User: My target is an AraC family transcriptional regulator from Actinomycetes, possibly a single domain: MTGSAVGESDGARRRPTPLLTPYVRSYEGYRLDGFPSGTHLGMPSPEVTVILTISEPVELSRGDGRCPERFDALAGGLSTQPVPIVHHGRQHGIQLALTPAGARALLGVPAAALGPWAVDLEDVIGADGRELFDRISAVESWDERFAVLDRLLTRRLVAARSTSPDGHLVHAWHLLVTHPARPVRAVADELGWSRRHLANRCAAEFGLSPKDVARVARFDRSRRMLRADPGRRLADVAAECGFYDQAHLARDWRDLAGVPPSRWLEDEVFPFVQDDRGVPGRHSET

The starting minibinder has 66 residues: MDKEELYASFTDEELDKLIAIIEKFAKQLKNPEAFYFGEIPSQEDAEKLMEKAKEVMEKILEERKK

Predicted complex (target, then binder):
Amino acid sequence: MTGSAVGESDGARRRPTPLLTPYVRSYEGYRLDGFPSGTHLGMPSPEVTVILTISEPVELSRGDGRCPERFDALAGGLSTQPVPIVHHGRQHGIQLALTPAGARALLGVPAAALGPWAVDLEDVIGADGRELFDRISAVESWDERFAVLDRLLTRRLVAARSTSPDGHLVHAWHLLVTHPARPVRAVADELGWSRRHLANRCAAEFGLSPKDVARVARFDRSRRMLRADPGRRLADVAAECGFYDQAHLARDWRDLAGVPPSRWLEDEVFPFVQDDRGVPGRHSET
Amino acid sequence: MDKEELYASFTDEELDKLIAIIEKFAKQLKNPEAFYFGEIPSQEDAEKLMEKAKEVMEKILEERKK
Repeated sequence: MTGSAVGESDGARRRPTPLLTPYVRSYEGYRLDGFPSGTHLGMPSPEVTVILTISEPVELSRGDGRCPERFDALAGGLSTQPVPIVHHGRQHGIQLALTPAGARALLGVPAAALGPWAVDLEDVIGADGRELFDRISAVESWDERFAVLDRLLTRRLVAARSTSPDGHLVHAWHLLVTHPARPVRAVADELGWSRRHLANRCAAEFGLSPKDVARVARFDRSRRMLRADPGRRLADVAAECGFYDQAHLARDWRDLAGVPPSRWLEDEVFPFVQDDRGVPGRHSET
Repeated sequence: MDKEELYASFTDEELDKLIAIIEKFAKQLKNPEAFYFGEIPSQEDAEKLMEKAKEVMEKILEERKK
């Protein structure tokens, strides 16, 4: 249930060109304007986040008394903590969700190397990061911006030295993310690995323990389910997403998001998909 | 804009590399242990999308030999 928004929103969501689908889940363009100043929480997810800004830099606050950090373009690794984003009523940019293979192929590093916060994209991919920012800023339509992404990310893929983590590790990631209710020992057993070896490999590649990968994946699934159907009963969400019960879901939301699901739903003022002149059809077809 | 326009912007060498990447990915789809993260398309859908991309690139390479 979304409160009455006074601002305007616009956006688009599209799958990348098919060649990129193992590396990039989606392009999500957004434009929010005219809203009160505030803080938006970048929630934990099992994907690496890239944000390319268009009108003004994104500002992140650690909440430790330091000044907010500003980025024209950023990459963020996997985390079990939300990232507070300070905004002044305008947010305009594109968010990319990269798989761990996408981090290696398109960013040139394992997801673990990005850390749980944010780094300047130019520090990761050099001049290509500046070029992405500049070209996205130089065109105005979402279709043109997504075409820029398809071209430049495909060029990165051509130049990539490694396009994937080790195959067993990709399989481990798949199991942890798509079947997060499975015990970690069962995942390790399927791979022919000890739990300790699985933990070491997940830390080195993803920056998270296997348990935390599964926790984040389960949380993210519940968040997406609630966003798609805010009236869904929390007990049903917990059961469908592989939580032991509703109390387990509430505990993970407190730990990973810092807010309960109901509060998050009330505070989600930027629902460009549902409440405004957003993308026609609600689903991207490609 | 479309797949043909995207791939036409690459050299023959770059297209050969992209085709090799598709062929490696297709091999991985036939081995369930190598599935990738995300909203996993059905194996059939992923194979169809990759084969279409490969066909476009092969057509471009063939036309360039004329």

Where does it sit?

Reply: Its first two helices meet target Arg151, Thr154, Arg155 and Val158, while its second and third cover target Pro18, Leu19 and Pro22. A binder loop reaches target Thr99 and Trp173. All structures and binding effects here are computed rather than measured.

User: What does A53T do?

Reply: Binder Ala53, in helix 3, has no lasting target contact. The mutation is predicted to be advantageous, and this variant becomes the reference, the design to beat. Threonine grazes target Pro18 and Leu19, perhaps filling a small gap.

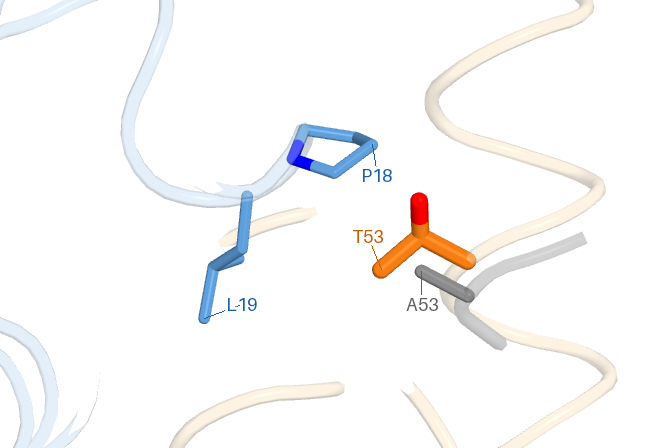
A53T beside target Pro18 and Leu19, with the old side chain gray, the new one orange and target residues blue. The close-ups each come from a single predicted structure, whose polar contacts are dashed; the text follows the consensus of the predictions, so the two can differ.

User: And F10Y+I22R+L49K?

Reply: Binder Phe10, just after helix 1, rests against target Thr154, Arg155 and Val158. Helical Ile22 and Leu49 meet target Leu19 and Pro18, respectively. Predicted affinity decreases sharply, and no reliable pose emerges. Charging two hydrophobic contacts may be costly, though the mutations cannot be separated.

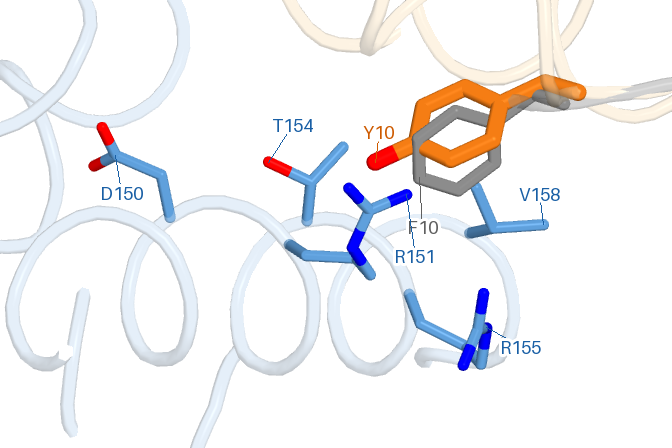
F10Y, overlaid on the reference pose, near target Thr154, Arg155 and Val158.

User: What about L6K+E14Q+E33I?

Reply: Leu6 in binder helix 1 touches target Thr17, Asp150 and Arg151; Glu14 in helix 2 meets target Val158; the loop's Glu33 meets target His174. This variant is predicted to bind far worse. Its placement is uncertain, but lysine near target Arg151 could be repelled.

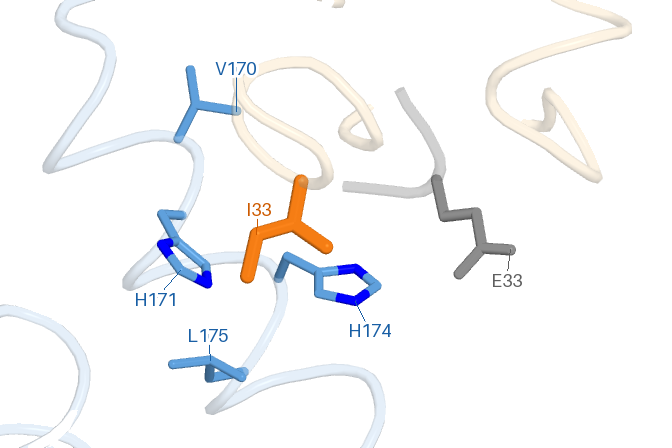
E33I, overlaid on the reference pose, near target His171 and His174.

User: How does K17V fare?

Reply: Lys17 in binder helix 2 only brushes target Val158. Valine is expected to reduce affinity greatly. There is no dependable pose, and that light contact does not explain the drop.

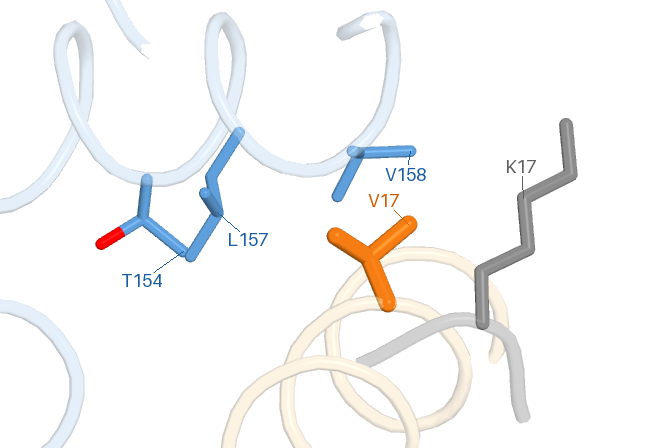
K17V, overlaid on the reference pose, near target Thr154, Leu157 and Val158.

User: What happens with F25W+Y36E+F37I?

Reply: Phe25 in binder helix 2 and the loop's Tyr36 both lean on target Pro22, the tyrosine also hydrogen-bonding to target Thr21. Binder Phe37 contacts target Thr99 and Trp173. The variant underperforms in silico. Binder Trp25 spreads further and hydrogen-bonds to target Tyr23, but Glu36 shifts to target His174 and Ile37 to target Pro22. Losing the loop's rings may outweigh the gains.

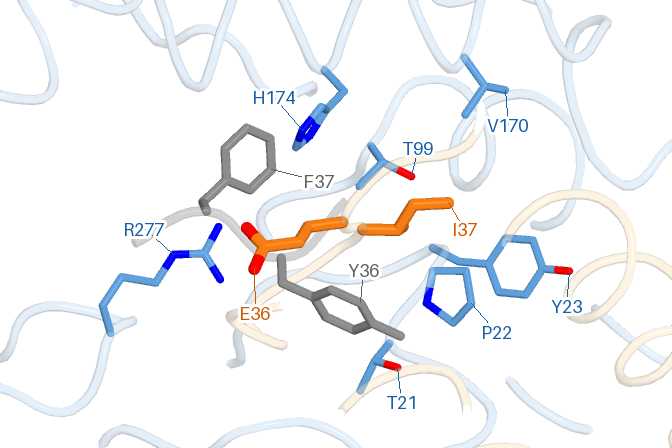
F37I and Y36E near target Pro22, Thr99 and His174, with the old binder overlaid on the new pose.

User: And K17F?

Reply: This again replaces the lysine skimming target Val158. Predicted affinity falls steeply, with no trustworthy pose. Since valine fares similarly, the position may need a charged or flexible polar side chain.

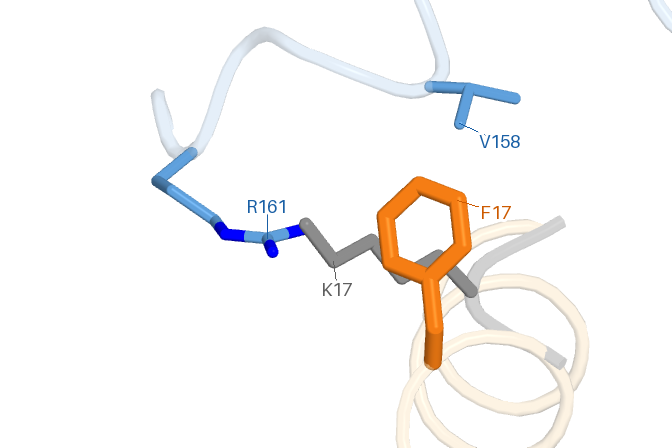
K17F with target Val158 and Arg161.

User: What about E14Q+E33S+T53I?

Reply: Binder Glu14 touches target Val158, Glu33 touches target His174, and Thr53 grazes target Pro18 and Leu19. The combination is predicted to be damaging. Binder Gln14 keeps its contact and Ile53 sits more snugly, while Ser33 loses its partner. That loss might contribute, but contacts also appear elsewhere, leaving the cause unclear.

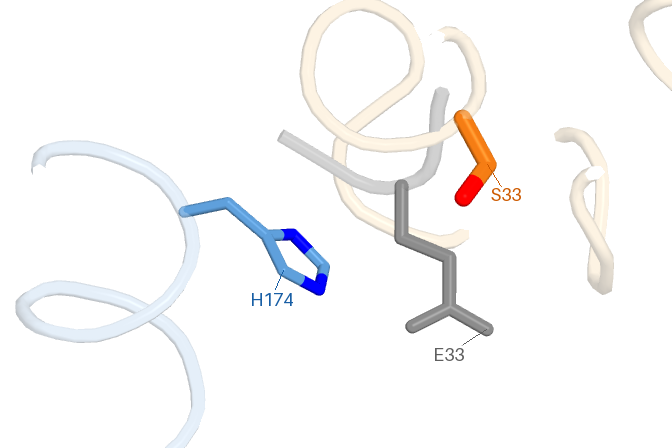
E33S with target His174.

User: What does F37Y do alone?

Reply: Binder Phe37 lies against target Thr99 and Trp173. Tyrosine is predicted to be tolerated, with essentially no change, so the reference stays. The ring moves to target Arg25, Pro46 and Val177 and hydrogen-bonds to target Asp220, apparently an even trade.

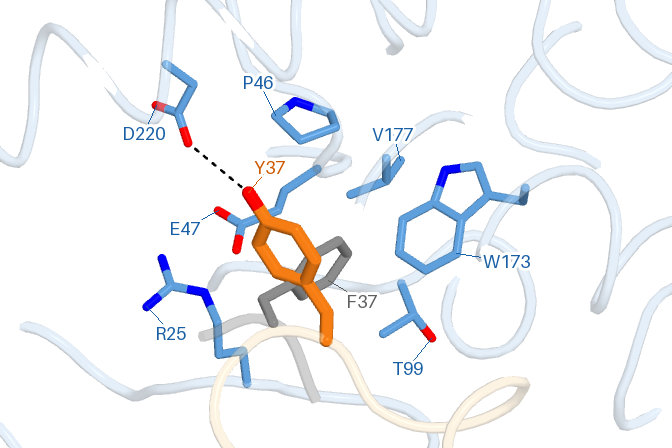
F37Y with target Arg25, Pro46, Thr99, Trp173, Val177 and Asp220.

User: And K3L+F37W+L49Q?

Reply: Binder Lys3 in helix 1 and Leu49 in helix 3 both contact target Pro18, while Phe37 meets target Thr99 and Trp173. This variant outperforms in silico and becomes the reference. Binder Leu3 meets target Thr17, Gln49 retains target Pro18, and Trp37 just brushes target Pro22. Target Arg155 gains a salt bridge with binder Glu14 and a backbone hydrogen bond with binder Ser9. Those links may help, but no single mutation can be credited.

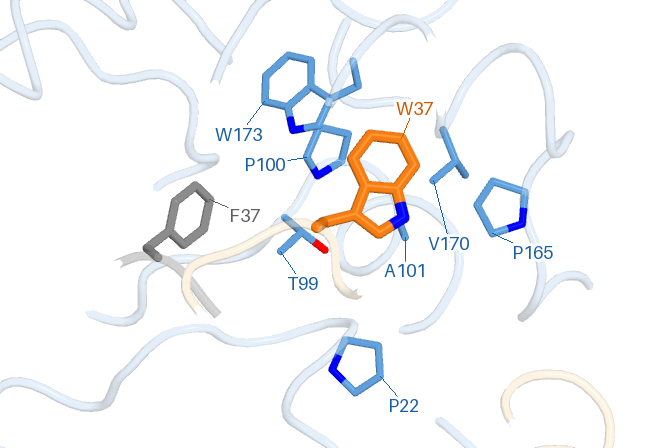
F37W near target Pro22, Thr99 and Trp173, with the old binder overlaid on the new pose.

User: How about I22R+F35E+E39R?

Reply: Binder Ile22 contacts target Leu19. In the loop, Phe35 rests on target His174 and Glu39 forms a salt bridge with target Arg25. The set is predicted to be severely damaging. Binder Glu35 hydrogen-bonds to target His174, but the salt bridge disappears and Arg22 places a charge against target Leu19. Both are plausible costs.

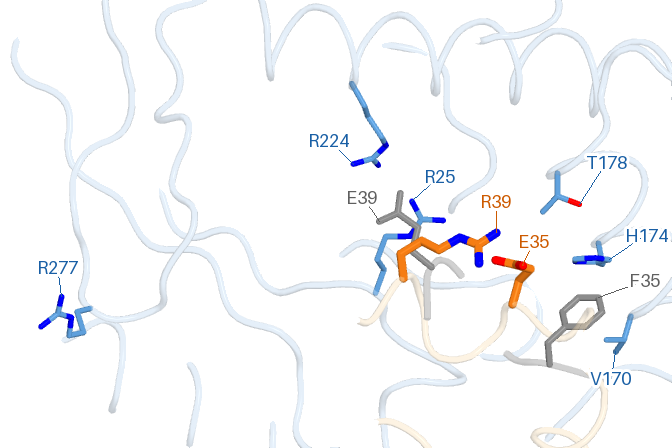
E39R and F35E with target Arg25, His174 and Thr178.

User: And L3Y+F10I+E14V?

Reply: Binder Leu3 touches target Thr17. Binder Phe10 and Glu14 both engage target Arg155 and Val158, through ring packing and, for glutamate with arginine, charge pairing. The variant is predicted to bind much worse and cannot be placed reliably. Removing ring and charge together probably undermines this patch.

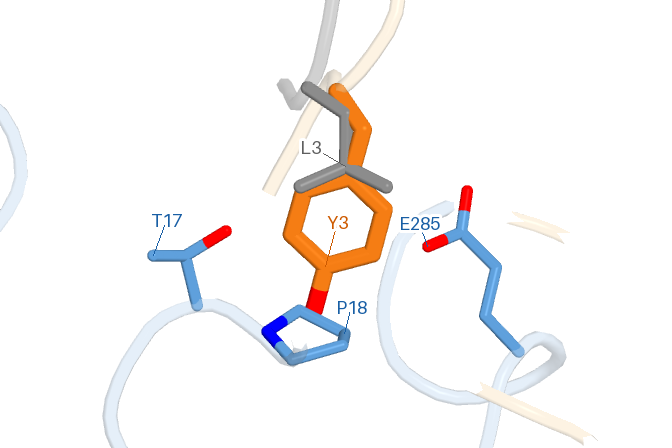
L3Y with target Thr17, Pro18 and Glu285.

User: What does L3Q+E33M+E39D do?

Reply: In the reference, Leu3 meets target Thr17, Glu33 meets target His171, and Glu39 pairs with target Arg25. Predicted affinity is about unchanged, and the reference stands. Binder Gln3 moves to target Pro18, Met33 skims target Val170 and His174, and Asp39 finds target Arg15. These contacts seem exchangeable.

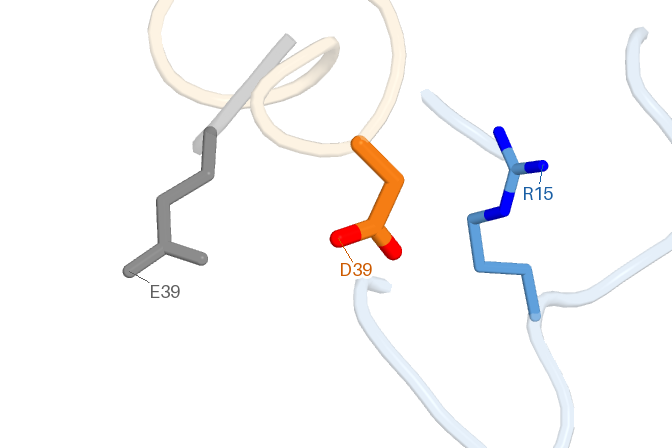
E39D near target Arg15, with the old binder overlaid on the new pose.

User: What about I22V+F35S+E47I?

Reply: Binder Ile22 touches target Leu19 and Phe35 touches target His174; Glu47 in binder helix 3 has no stable partner. These mutations are expected to enhance affinity, giving a new reference. Binder Val22 keeps its contact, Ile47 remains uninvolved, and Ser35 nestles against target Val170, His171 and His174, hydrogen-bonding to His171. Binder Lys17 now hydrogen-bonds to target Val158's backbone, and Lys24 to target Ser164, although the salt bridge to target Arg25 is among the losses. Serine may let the loop settle closer, but its effect is not isolated.

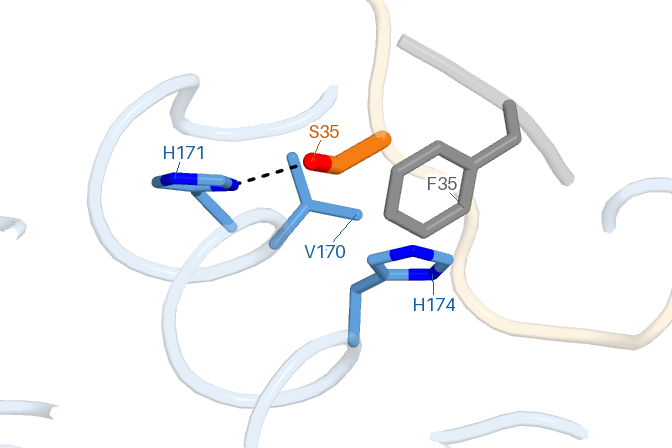
F35S with target Val170, His171 and His174.

User: And S9N+P32G+I40A?

Reply: Ser9 in binder helix 1 makes a backbone hydrogen bond with target Arg155; the loop's Pro32 and Ile40 have no persistent partners. Predicted affinity decreases greatly. Binder Asn9 keeps the bond and Ala40 grazes target Arg15, but binder Lys24 and Ser35 lose their hydrogen bonds. Exchanging rigid proline for glycine may loosen the loop.

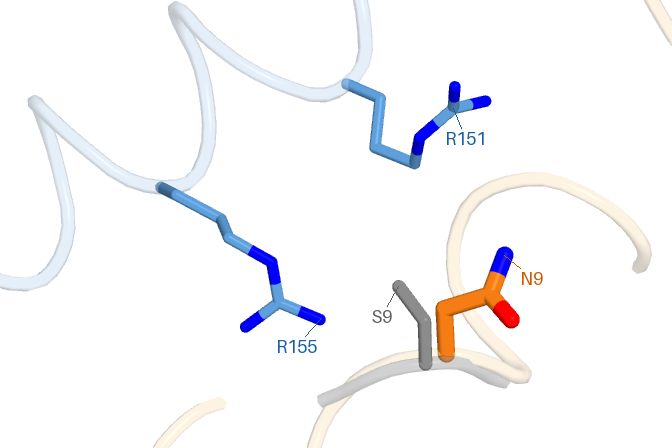
S9N with target Arg151 and Arg155.

User: How does S9N+E33D+Y36M fare?

Reply: Binder Ser9 bonds to target Arg155, Glu33 now lacks a regular partner, and Tyr36 lightly touches target Val170, Trp173 and His174. This variant underperforms in silico. Binder Asn9 retains the bond, Asp33 reaches target His171, and Met36 makes no lasting contact. Binder Trp37 loses its contact with target Leu169 and its backbone hydrogen bond with target Trp173, suggesting a displaced loop.

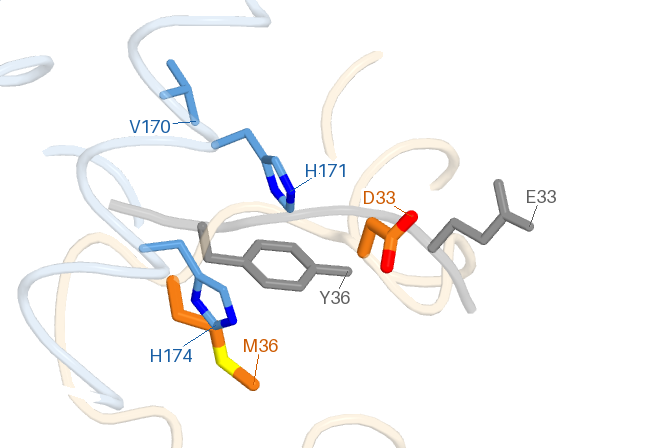
Y36M and E33D with target Val170, His171 and His174.

User: And Y36M by itself?

Reply: It removes the same ring beside target Val170, Trp173 and His174, and is expected to reduce affinity. Methionine turns to target Pro22, while binder Ser35 lets go of target Val170 and His171 and hydrogen-bonds to target His174 instead. Tyrosine may therefore help position its neighbors.

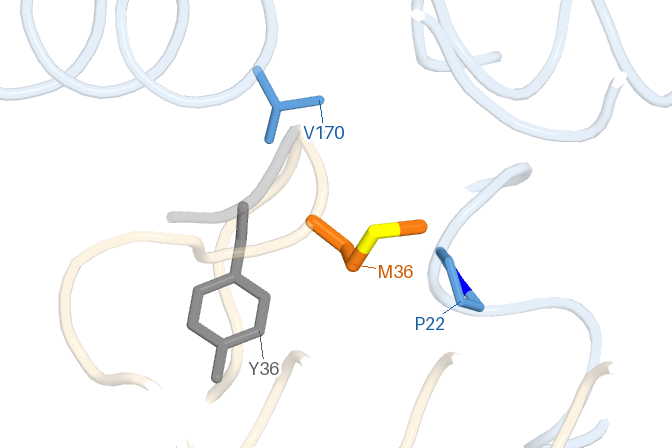
Y36M with target Pro22 and Val170.

User: What about S9N+K24S+I40A?

Reply: Binder Ser9 bonds to target Arg155, Lys24 in helix 2 bonds to target Ser164, and binder Ile40 has no regular partner. The variant is predicted to bind worse. Binder Asn9 keeps its bond, Ala40 stays unengaged, and Ser24 scarcely reaches target Ser164. The loop also loses hydrogen bonds to target His171 and Trp173. Serine may be too short, though the other mutations could contribute.

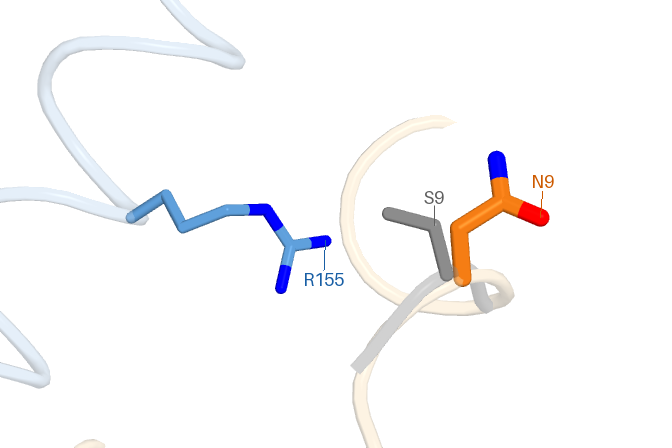
S9N with target Arg155.

User: Which design comes out best?

Reply: The one carrying K3L+I22V+F35S+F37W+E47I+L49Q+A53T: MDLEELYASFTDEELDKLIAIVEKFAKQLKNPEASYWGEIPSQEDAIKQMEKTKEVMEKILEERKK

It is predicted to bind far better than the start, with a confidently modelled interface. Binder Trp37 here occupies a pocket that includes target Pro100, Pro165, Leu169, Val170, Trp173 and Phe206.

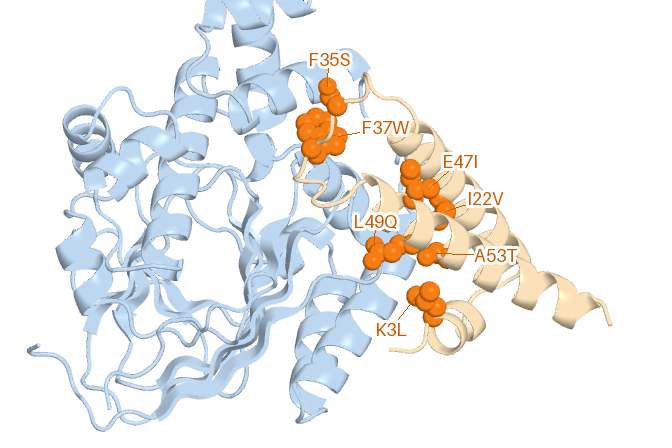
The final complex, with the target pale blue, the binder pale orange and side chains differing from the start as orange spheres.

User: So what does this target want from a binder?

Reply: The predictions favor hydrophobic side chains at binder Leu6, Phe10, Leu18, Ile21, Val22 and Phe25, covering target Leu19, Pro22 and the helix from Arg151 to Val158, with compact binder Thr53 alongside. Several of these are supported by contacts alone. Around them, they favor an acid at binder position 14 for target Arg155, and long hydrogen-bond donors at binder positions 17 and 24. In the binder loop, they favor small, polar Ser35, tyrosine at 36 and a large aromatic at 37, while positions 3, 33 and 39 accept some variation.

Single mutations argue against valine or phenylalanine at binder position 17 and methionine at 36. Combined mutations suggest, less certainly, avoiding positive charge at 6 or 22 and glycine in place of binder Pro32.